# Antibody Fv mutants against an (R)-hydratase

The target is an (R)-hydratase from Alphaproteobacteria.

Target sequence: MGIDGQKAIAEFRITHAEMDVFRALSGDTNPIHDESDYPRRHGFDGAVVYGGLLVAQISRFLGTRLPGPGCVERSITLRYRAPLYVGEPARLIVEVVHANEGLGLVDMKLRIESGSRRIAEGEAAAMLARERVLVEA

Starting Fv, numbered sequentially along each chain: VH: QVQLVQSGAEVKKPGSSVKVSCKASGYKFTDSGISWVRQAPGQGLEWMGRIFPYGGKTNYAQKFQGRVTITADKSTSTAYMELSSLRSEDTAVYYCAREPETSFFGMGFEYWGQGTTVTVSS VL: QSVLTQPPSASGTPGQRVTISCSGSSSNIGIFAVNWYQQLPGTAPKLLIYDDNKRPRGVPDRFSGSKSGTSASLAISGLQSEDEADYYCAALDDDLDAGVFGGGIKLTVL

The two are predicted to dock like this:
């Protein structure tokens, strides 16, 4: 398998356009996510990124980078510690803590950070894609 | 259509400063970071630093720490790079480049300014 | 010296497949995505590959990227005369808290 102990980092930010798409998709009209005065009147520094969009970034990462294409996500658990704001750069840090080669199972730790702020943390589990061998006759 | 338009060529004396502008259009300025990259004649690309206009956070390459200042003016959608204490070795083309709009990025600059030639000579 | 190491030059003939290498470390290529640039004389760099192996719209599929451990490769199949250019790899570096480019490789099409 060879991925046990691997660590990978992706930098990302959530754009206003992505917030609009998620709002339309989810129907989540909670005004803390709005580009308005409402978030600031309620103690936030600006429009707060949807927690579901952070899960979307994790799902994209798992399926494209580590473990990579063909993996099947079994679980994603994410605990939110602080708001991330629209346009604010962040890091997704993924570390493989166990890889079971016989079963094709991968357990990972997750962290989302912005500067010194811990935005979220959690775990994921995935199954690796298996190669198929063509059998002649 | 995304565009990054830079200020014109500059001729400077050693010890002076230069401030290059990069005006962005075609996207929401605070949605993307801006990096500055230079290239001396006959040399490779050299990353100088970046700014995220949303919060004004900057990162600088250690080589330029203390001499470079990168700023952004959200009201004019313009980023600036100022390099002080110029030396002849700072003669180069200076580019601004936009960080990716997508959720995952790093050094994947899809859009580049046209470049600004800065010549340092006595 | 460049944090990412590339050979200074490579060459090929039209129709050939050539591979351009980029060597890094666990603080850059090993944990961050690799990007590739093509630069024609007198022009700004053009993004050719991002996220290790993805092509922006308008980049032909004869350009492909791959990564293994702390090394990355750009492959050009069906080499054409207009592919004669300088090529740079790029990544973030966690130790330096900065972006880094390879030293560049001049590809000559014979």
């Amino acid at each position: 398998m060879g991925i046990d102990g691997q660590k990978a980092i992706a930098e990302f930010r959530i754009t206003h356009a992505e917030m609009d798409v998620f709002r339309a998709l989810s129907g989540d009209t909670n005004p803390i996510h709005d580009e308005s005065d409402y978030p600031r009147r309620h103690g936030f520094d600006g429009a707060v990124v949807y927690g579901g969009l952070l899960v979307a970034q994790i799902s994209r990462f798992l399926g494209t980078r580590l473990p990579g294409p063909g993996c099947v996500e079994r679980s994603i658990t994410l605990r939110y510690r602080a708001p991330l704001y629209v346009g604010e750069p962040a890091r997704l840090i993924v570390e493989v803590v166990h890889a079971n080669e016989g079963l094709g199972l991968v357990d990972m730790k997750l962290r989302i950070e912005s500067g010194s702020r811990r935005i979220a943390e959690g775990e994921a589990a995935a199954m690796l894609a298996r190669e198929r061998v063509l059998v002649e006759a | 259509q995304v565009q990054l338009v830079q200020s014109g060529a500059e001729v400077k004396k050693p010890g002076s400063s230069v401030k290059v502008s990069c005006k962005a259009s075609g996207y929401k300025f605070t949605d993307s970071g801006i990096s500055w990259v230079r290239q001396a004649p006959g040399q490779g690309l050299e990353w100088m630093g970046r700014i995220f206009p949303y919060g004004g956070k900057t990162n600088y390459a250690q080589k330029f720490q203390g001499r470079v200042t990168i700023t952004a003016d959200k009201s004019t959608s313009t980023a600036y790079m100022e390099l002080s204490s110029l030396r002849s070795e700072d003669t180069a083309v200076y580019y601004c480049a936009r960080e990716p709009e997508t959720s995952f990025f790093g050094m994947g600059f899809e859009y580049w300014g046209q470049g600004t030639t800065v010549t340092v000579s006595s | 010296q460049s944090v990412l190491t590339q050979p200074p030059s490579a060459s090929g003939t039209p129709g050939q497949r050539v591979t351009i290498s980029c060597s890094g470390s666990s603080s850059n290529i090993g944990i961050f995505a690799v990007n590739w640039y093509q630069q024609l004389p007198g022009t700004a760099p053009k993004l050719l590959i991002y996220d290790d192996n993805k092509r922006p719209r308008g980049v032909p599929d004869r350009f492909s990227g791959s990564k293994s451990g702390t090394s990355a490769s750009l492959a050009i199949s069906g080499l054409q005369s207009e592919d004669e250019a300088d090529y740079y790899c790029a990544a973030l570096d966690d130790d330096l808290d900065a972006g880094v480019f390879g030293g560049g490789i001049k590809l000559t099409v014979l």

All structures and binding effects described here are predictions, and none has been measured.

## 1. Heavy E99W/light I31W

With heavy E99W/light I31W, predicted binding comes out far weaker than for the starting Fv, which remains the working design. Heavy Glu99 in CDR-H3 only grazes target Arg13. Light Ile31 in CDR-L1 rests against target Lys7 and Ala8 and makes backbone hydrogen bonds to target Ile9 and Arg65. The mutant cannot be placed reliably. Tryptophan may be too bulky for that close backbone approach, but either mutation could be responsible.

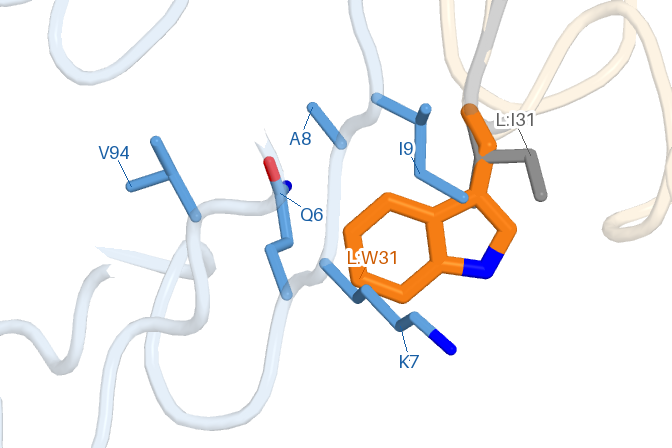
Light I31W is overlaid on the earlier pose, with the old side chain gray, the new one orange, and target Gln6, Lys7, Ala8, Ile9 and Val94 blue. Each close-up shows one of several predicted models, with close polar atoms joined by dashes; a bond that most other predictions lack is treated as absent in the text.

## 2. Heavy E101Q/light D51Q

Against the target, heavy E101Q/light D51Q makes for a worse predicted binder and is dropped. Heavy Glu101 in CDR-H3 brushes target Thr15, while light Asp51 in CDR-L2 forms a salt bridge with target Arg60. Each mutation removes a negative charge. Losing the salt bridge is a plausible cost, although the mutant has no dependable pose to confirm it.

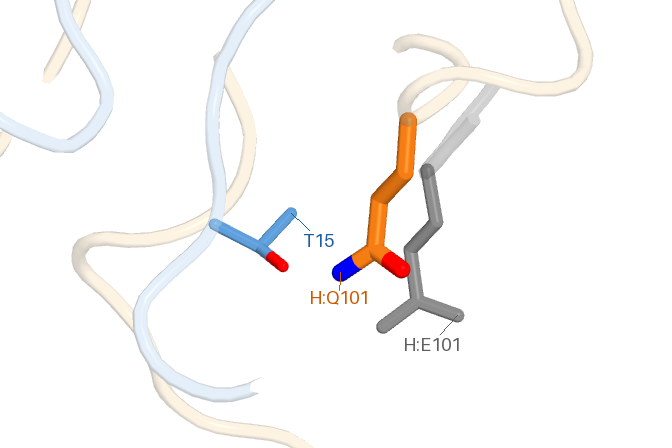
Heavy E101Q is shown beside target Thr15.

## 3. Heavy F104L

Carrying heavy F104L, the Fv is predicted to bind more weakly than the working design, so phenylalanine stays. Heavy Phe104 in CDR-H3 nestles among target Ala10, Phe12, Gln57, Arg60, Phe61 and Leu92, a largely hydrophobic pocket between strand and helix. The placement of leucine is uncertain, but a smaller, nonaromatic side chain probably fills this space less well.

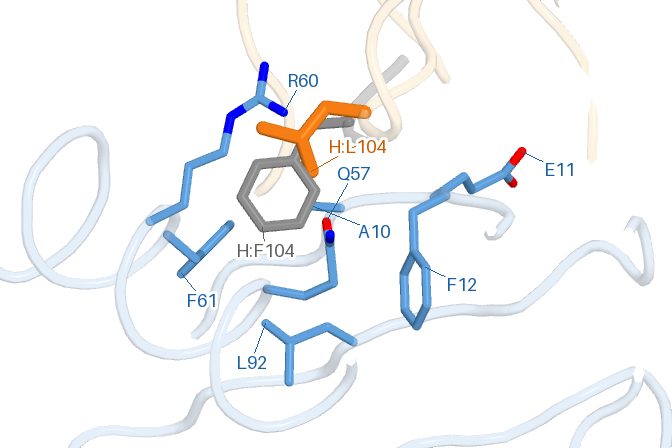
Heavy F104L is shown with target Ala10, Glu11, Phe12, Gln57, Arg60, Phe61 and Leu92.

## 4. Heavy K28Y

The binder is changed by heavy K28Y, and a large gain in predicted binding follows. Heavy Lys28 in CDR-H1 lies against target His16 and hydrogen-bonds to it. Tyrosine keeps the packing without the hydrogen bond, which suggests that a flat ring suits the histidine better than a flexible, charged chain does. This mutant becomes the working design.

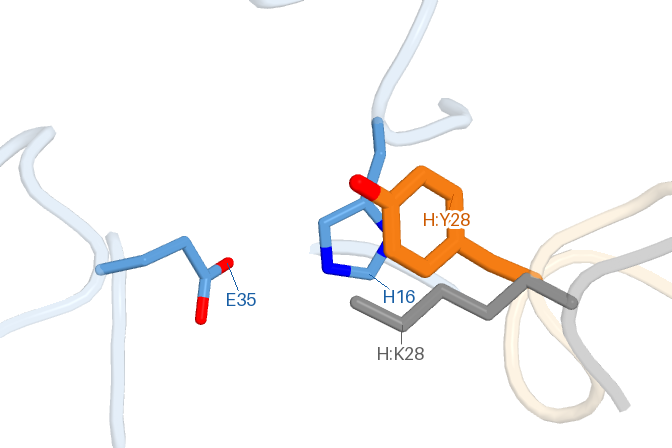
Heavy K28Y is shown with target His16 and Glu35.

## 5. Heavy Y28L

In the predictions, the heavy Y28L mutant seems to bind far less strongly than the working design, which keeps its tyrosine. The mutation removes the ring that leans on target His16, and no trustworthy pose emerges. Hydrophobicity alone appears to be a poor substitute for an aromatic face here.

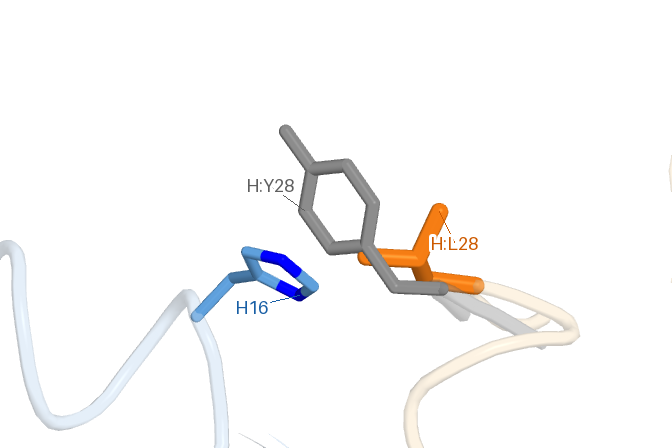
Heavy Y28L is shown beside target His16.

## 6. Heavy D31I

For heavy D31I, the computed effect on binding is strongly unfavorable, and the mutation is not kept. In the working design, heavy Asp31 in CDR-H1 sits against target Thr15 and His16 and hydrogen-bonds to the backbone and side chain of that histidine. Aspartate generally suits such a site at the start of a helix. The mutant's contacts are unresolved, but an isoleucine side chain cannot form these bonds, which likely explains the loss.

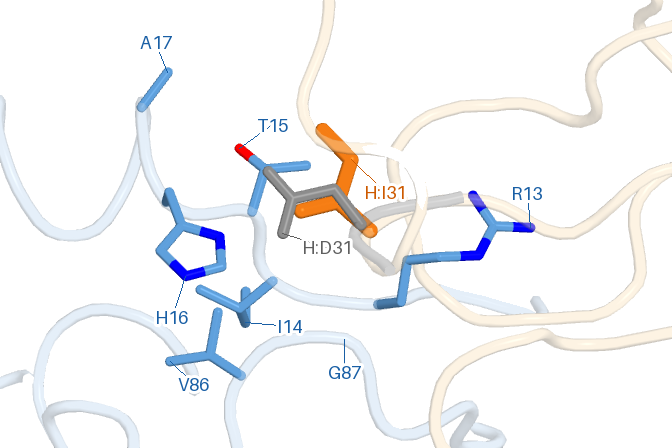
Heavy D31I is overlaid on the earlier pose, near target Arg13 through Ala17, Val86 and Gly87.

## 7. Heavy D31T/S103M

With heavy D31T/S103M, modelled binding comes out far weaker, and the working design stands. Threonine is polar but lacks the carboxylate that heavy Asp31 offers target His16. Heavy Ser103 in CDR-H3 pairs its backbone with that of target Arg13, an approach that the longer methionine might crowd. Without a reliable pose or either mutation alone, the two costs cannot be separated.

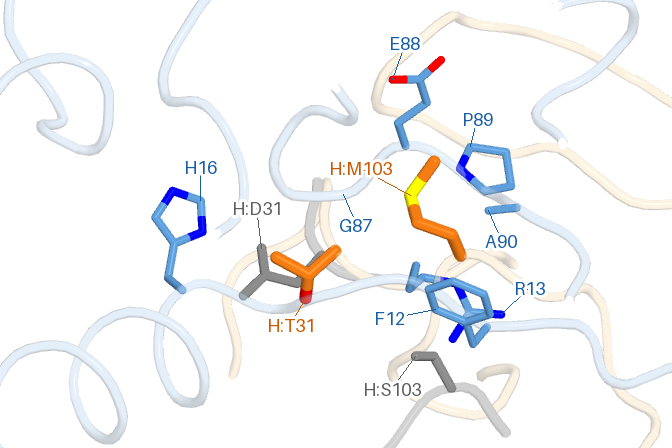
Heavy D31T/S103M is overlaid on the earlier pose, with target Phe12, Arg13, His16 and Gly87 through Ala90.

## 8. Heavy D31L/light D51Q

Against the target, heavy D31L/light D51Q makes for a far worse predicted binder and is set aside. Leucine removes the hydrogen-bonding group that faces target His16, while light Asp51 only skims target Thr64 in this working design. The mutant's pose is uncertain, but the similar result with heavy D31I points to heavy Asp31 as the likelier loss.

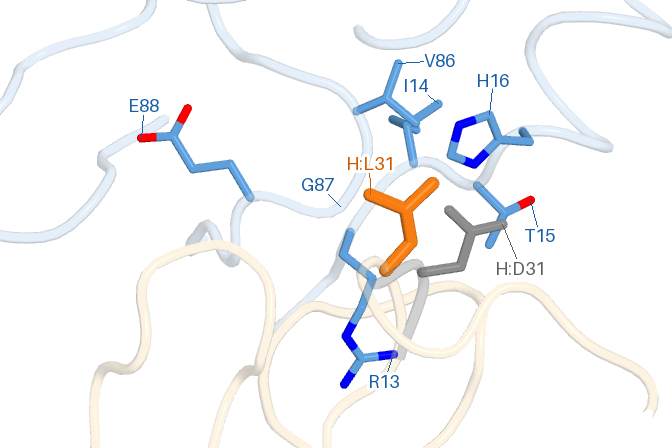
Heavy D31L is overlaid on the earlier pose, near target Arg13 through His16 and Val86 through Glu88.

## 9. Heavy T102N/light K54I

Carrying heavy T102N/light K54I, the Fv is expected to bind more strongly than the working design, and both mutations are carried forward. Heavy Thr102 in CDR-H3 has only marginal contact with target Arg13, Glu18, Gln57 and Arg60. Asparagine packs against target Arg60, hydrogen-bonds to it and adds a backbone hydrogen bond to target Arg13.

In CDR-L2, light K54I trades faint contact with target Thr64 for faint contact with target Arg60. The asparagine's bonds may explain the gain, but removing a positive charge near the arginine could also help.

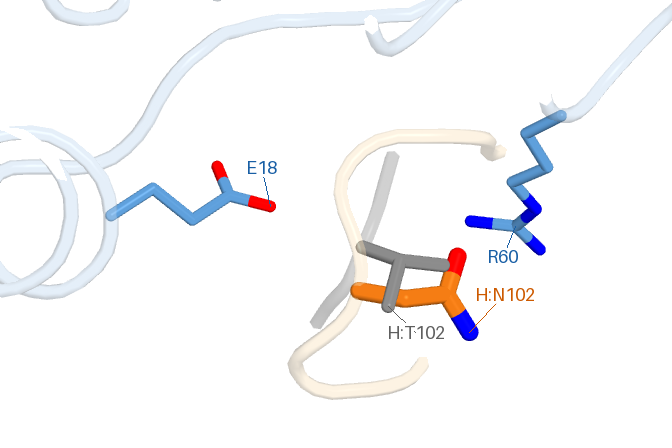
Heavy T102N is shown with target Glu18 and Arg60.

## 10. Heavy Y54H/P100Y

The binder is changed by heavy Y54H/P100Y, and predicted binding is impaired, so neither mutation is kept. Heavy Tyr54 in CDR-H2 covers target Tyr85, Gly87 and Glu88. Histidine gives up target Tyr85 and gains a hydrogen bond to the backbone of target Val86.

In CDR-H3, heavy Pro100 makes a backbone hydrogen bond to target Arg13, whereas tyrosine finds no lasting contact. Heavy Asn102 shifts its backbone bond from target Arg13 to Arg60, heavy Ser103 loses its pairing with target Arg13, and heavy Phe104 leaves target Gln57. Proline may hold the loop in shape, though either mutation could contribute.

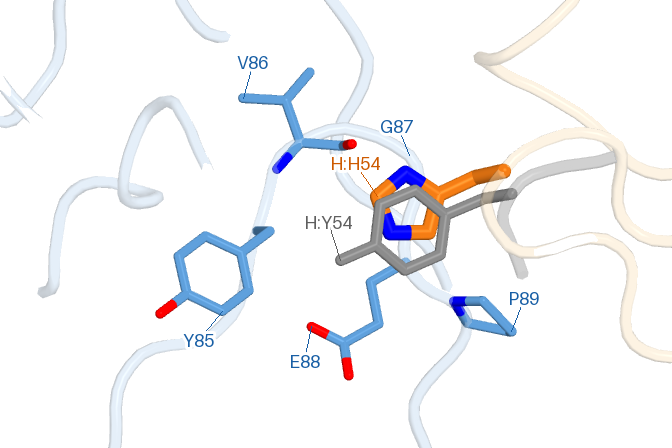
Heavy Y54H is shown with target Tyr85 through Pro89.

## 11. Light P56A

The light P56A mutant seems, as modelled, to bind about as strongly as the working design, which stays as it is. Neither proline nor alanine at this CDR-L2 position touches the target consistently, in keeping with a neutral result.

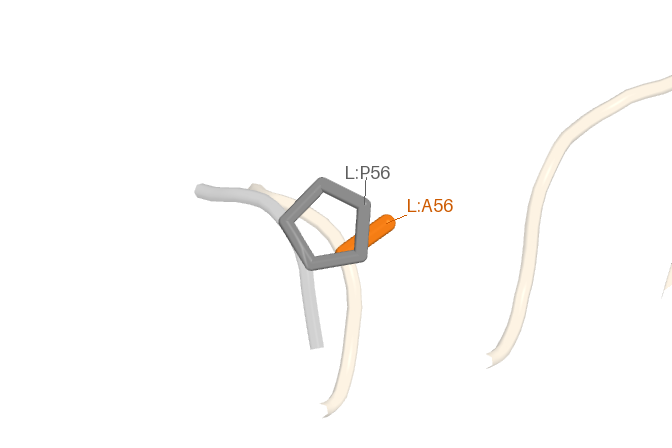
Light P56A is shown with no target residue close enough to draw.

## 12. Heavy N102G

For heavy N102G, the predicted effect on binding is unfavorable, so asparagine is retained. Glycine loses the packing and hydrogen bond with target Arg60 and the backbone bond to target Arg13, leaving only glancing contact with target Arg13 and Glu18. The asparagine side chain appears useful, and glycine may also loosen the loop.

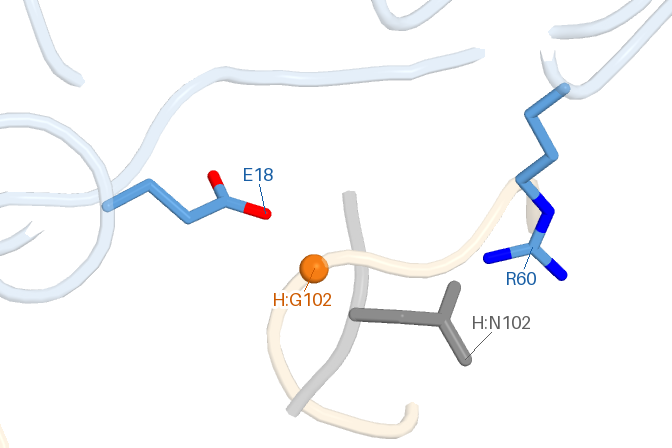
Heavy N102G is shown with target Glu18 and Arg60.

## 13. Heavy F105S

With heavy F105S, computed binding comes out stronger, and the mutant becomes the working design. Heavy Phe105 in CDR-H3 lies across target Glu11, Phe12, Arg13 and Pro89 and pairs with the backbone of target Glu11. Serine hardly reaches that glutamate, and heavy Phe104 takes over the backbone pairing.

Heavy Asn102 moves its backbone bond from target Arg13 to Arg60, and heavy Ser103 releases target Arg13. Among like charges, light Lys67 is no longer close to target Arg65, while heavy Arg50 now nears target Arg91. These mixed changes do not clearly explain the gain. A small residue may let the loop settle better along the target strand.

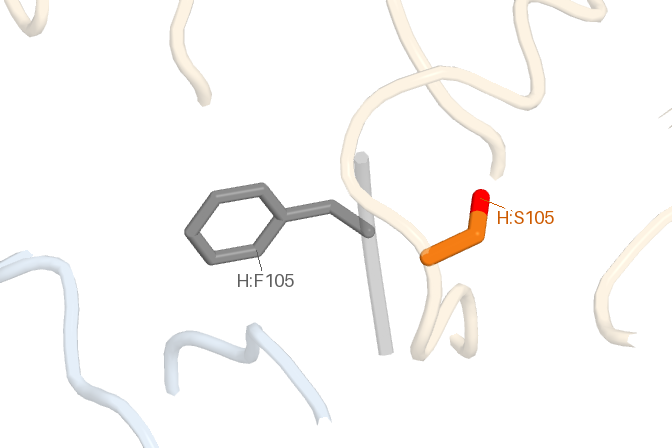
Heavy F105S is shown with the old binder overlaid on the new pose and no target residue close enough to draw.

## 14. Heavy Y54H/S105Y

Against the target, heavy Y54H/S105Y makes for a worse predicted binder and is dropped. Heavy His54 again exchanges packing with target Tyr85 for a bond to the backbone of target Val86. Heavy Tyr105 contacts target Glu11, Phe12 and Arg13 and reclaims the backbone pairing from heavy Phe104, which also loses a backbone bond to target Arg65.

New contacts appear too, including heavy Asn102 with target Glu18 and heavy Ser103 with target Arg13. The result fits a preference for a small residue at heavy position 105, but heavy Y54H may share the blame.

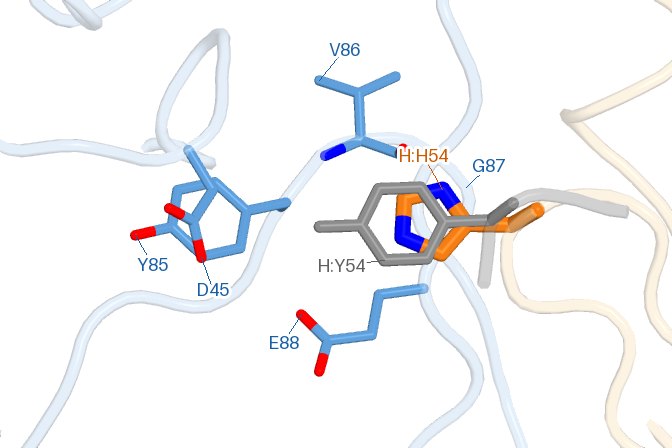
Heavy Y54H is shown with target Asp45 and Tyr85 through Glu88.

## 15. Heavy Y28L

Carrying heavy Y28L, the updated Fv is predicted to bind far more weakly than the working design, so tyrosine stays. Leucine still rests against target His16. Elsewhere, a backbone bond to target Arg65 passes from heavy Phe104 to light Ile31, and light Lys67 again approaches that arginine. The contacts do not account for so large a drop, but the repeated outcome suggests that the ring itself matters.

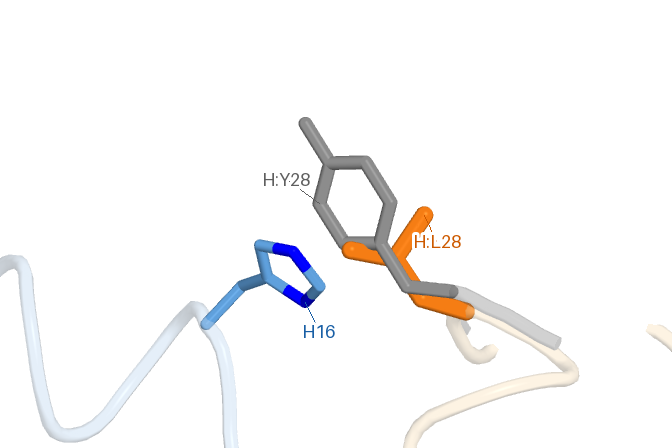
Heavy Y28L is shown next to target His16.

## The best design and what the target favors

The best design carries heavy K28Y/T102N/F105S and light K54I, and its predicted binding is far stronger than that of the starting Fv.

Final sequence: VH: QVQLVQSGAEVKKPGSSVKVSCKASGYYFTDSGISWVRQAPGQGLEWMGRIFPYGGKTNYAQKFQGRVTITADKSTSTAYMELSSLRSEDTAVYYCAREPENSFSGMGFEYWGQGTTVTVSS VL: QSVLTQPPSASGTPGQRVTISCSGSSSNIGIFAVNWYQQLPGTAPKLLIYDDNIRPRGVPDRFSGSKSGTSASLAISGLQSEDEADYYCAALDDDLDAGVFGGGIKLTVL

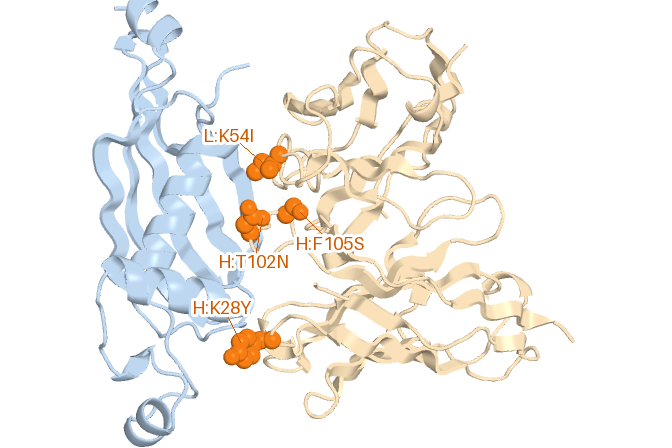
The whole final complex is shown with the target pale blue, the binder pale orange and the side chains that differ from the start as orange spheres.

In CDR-H1, the predictions favor an aromatic residue at heavy position 28 and a hydrogen-bonding aspartate at heavy position 31, both facing target His16. In CDR-H3, they favor heavy Phe104 in the pocket lined by target Phe12 and Phe61, polar heavy Asn102 near target Arg60, and small heavy Ser105 beside target Glu11.

Support for keeping heavy Tyr54, heavy Pro100, light Ile31 and light Asp51 is less direct, since each changes only in double mutants. The modelled interface also has salt bridges from light Asp51, Asp52 and Asp94 to target Arg60, Arg65 and Arg91, respectively, and from heavy Arg50 to target Glu11, which suggests preserving those charges.

The predictions disfavor leucine in place of the rings at heavy positions 28 and 104, a hydrophobic residue at heavy position 31, and glycine at heavy position 102. They also disfavor a bulky ring at heavy position 105, even though it touches more of the target than serine does.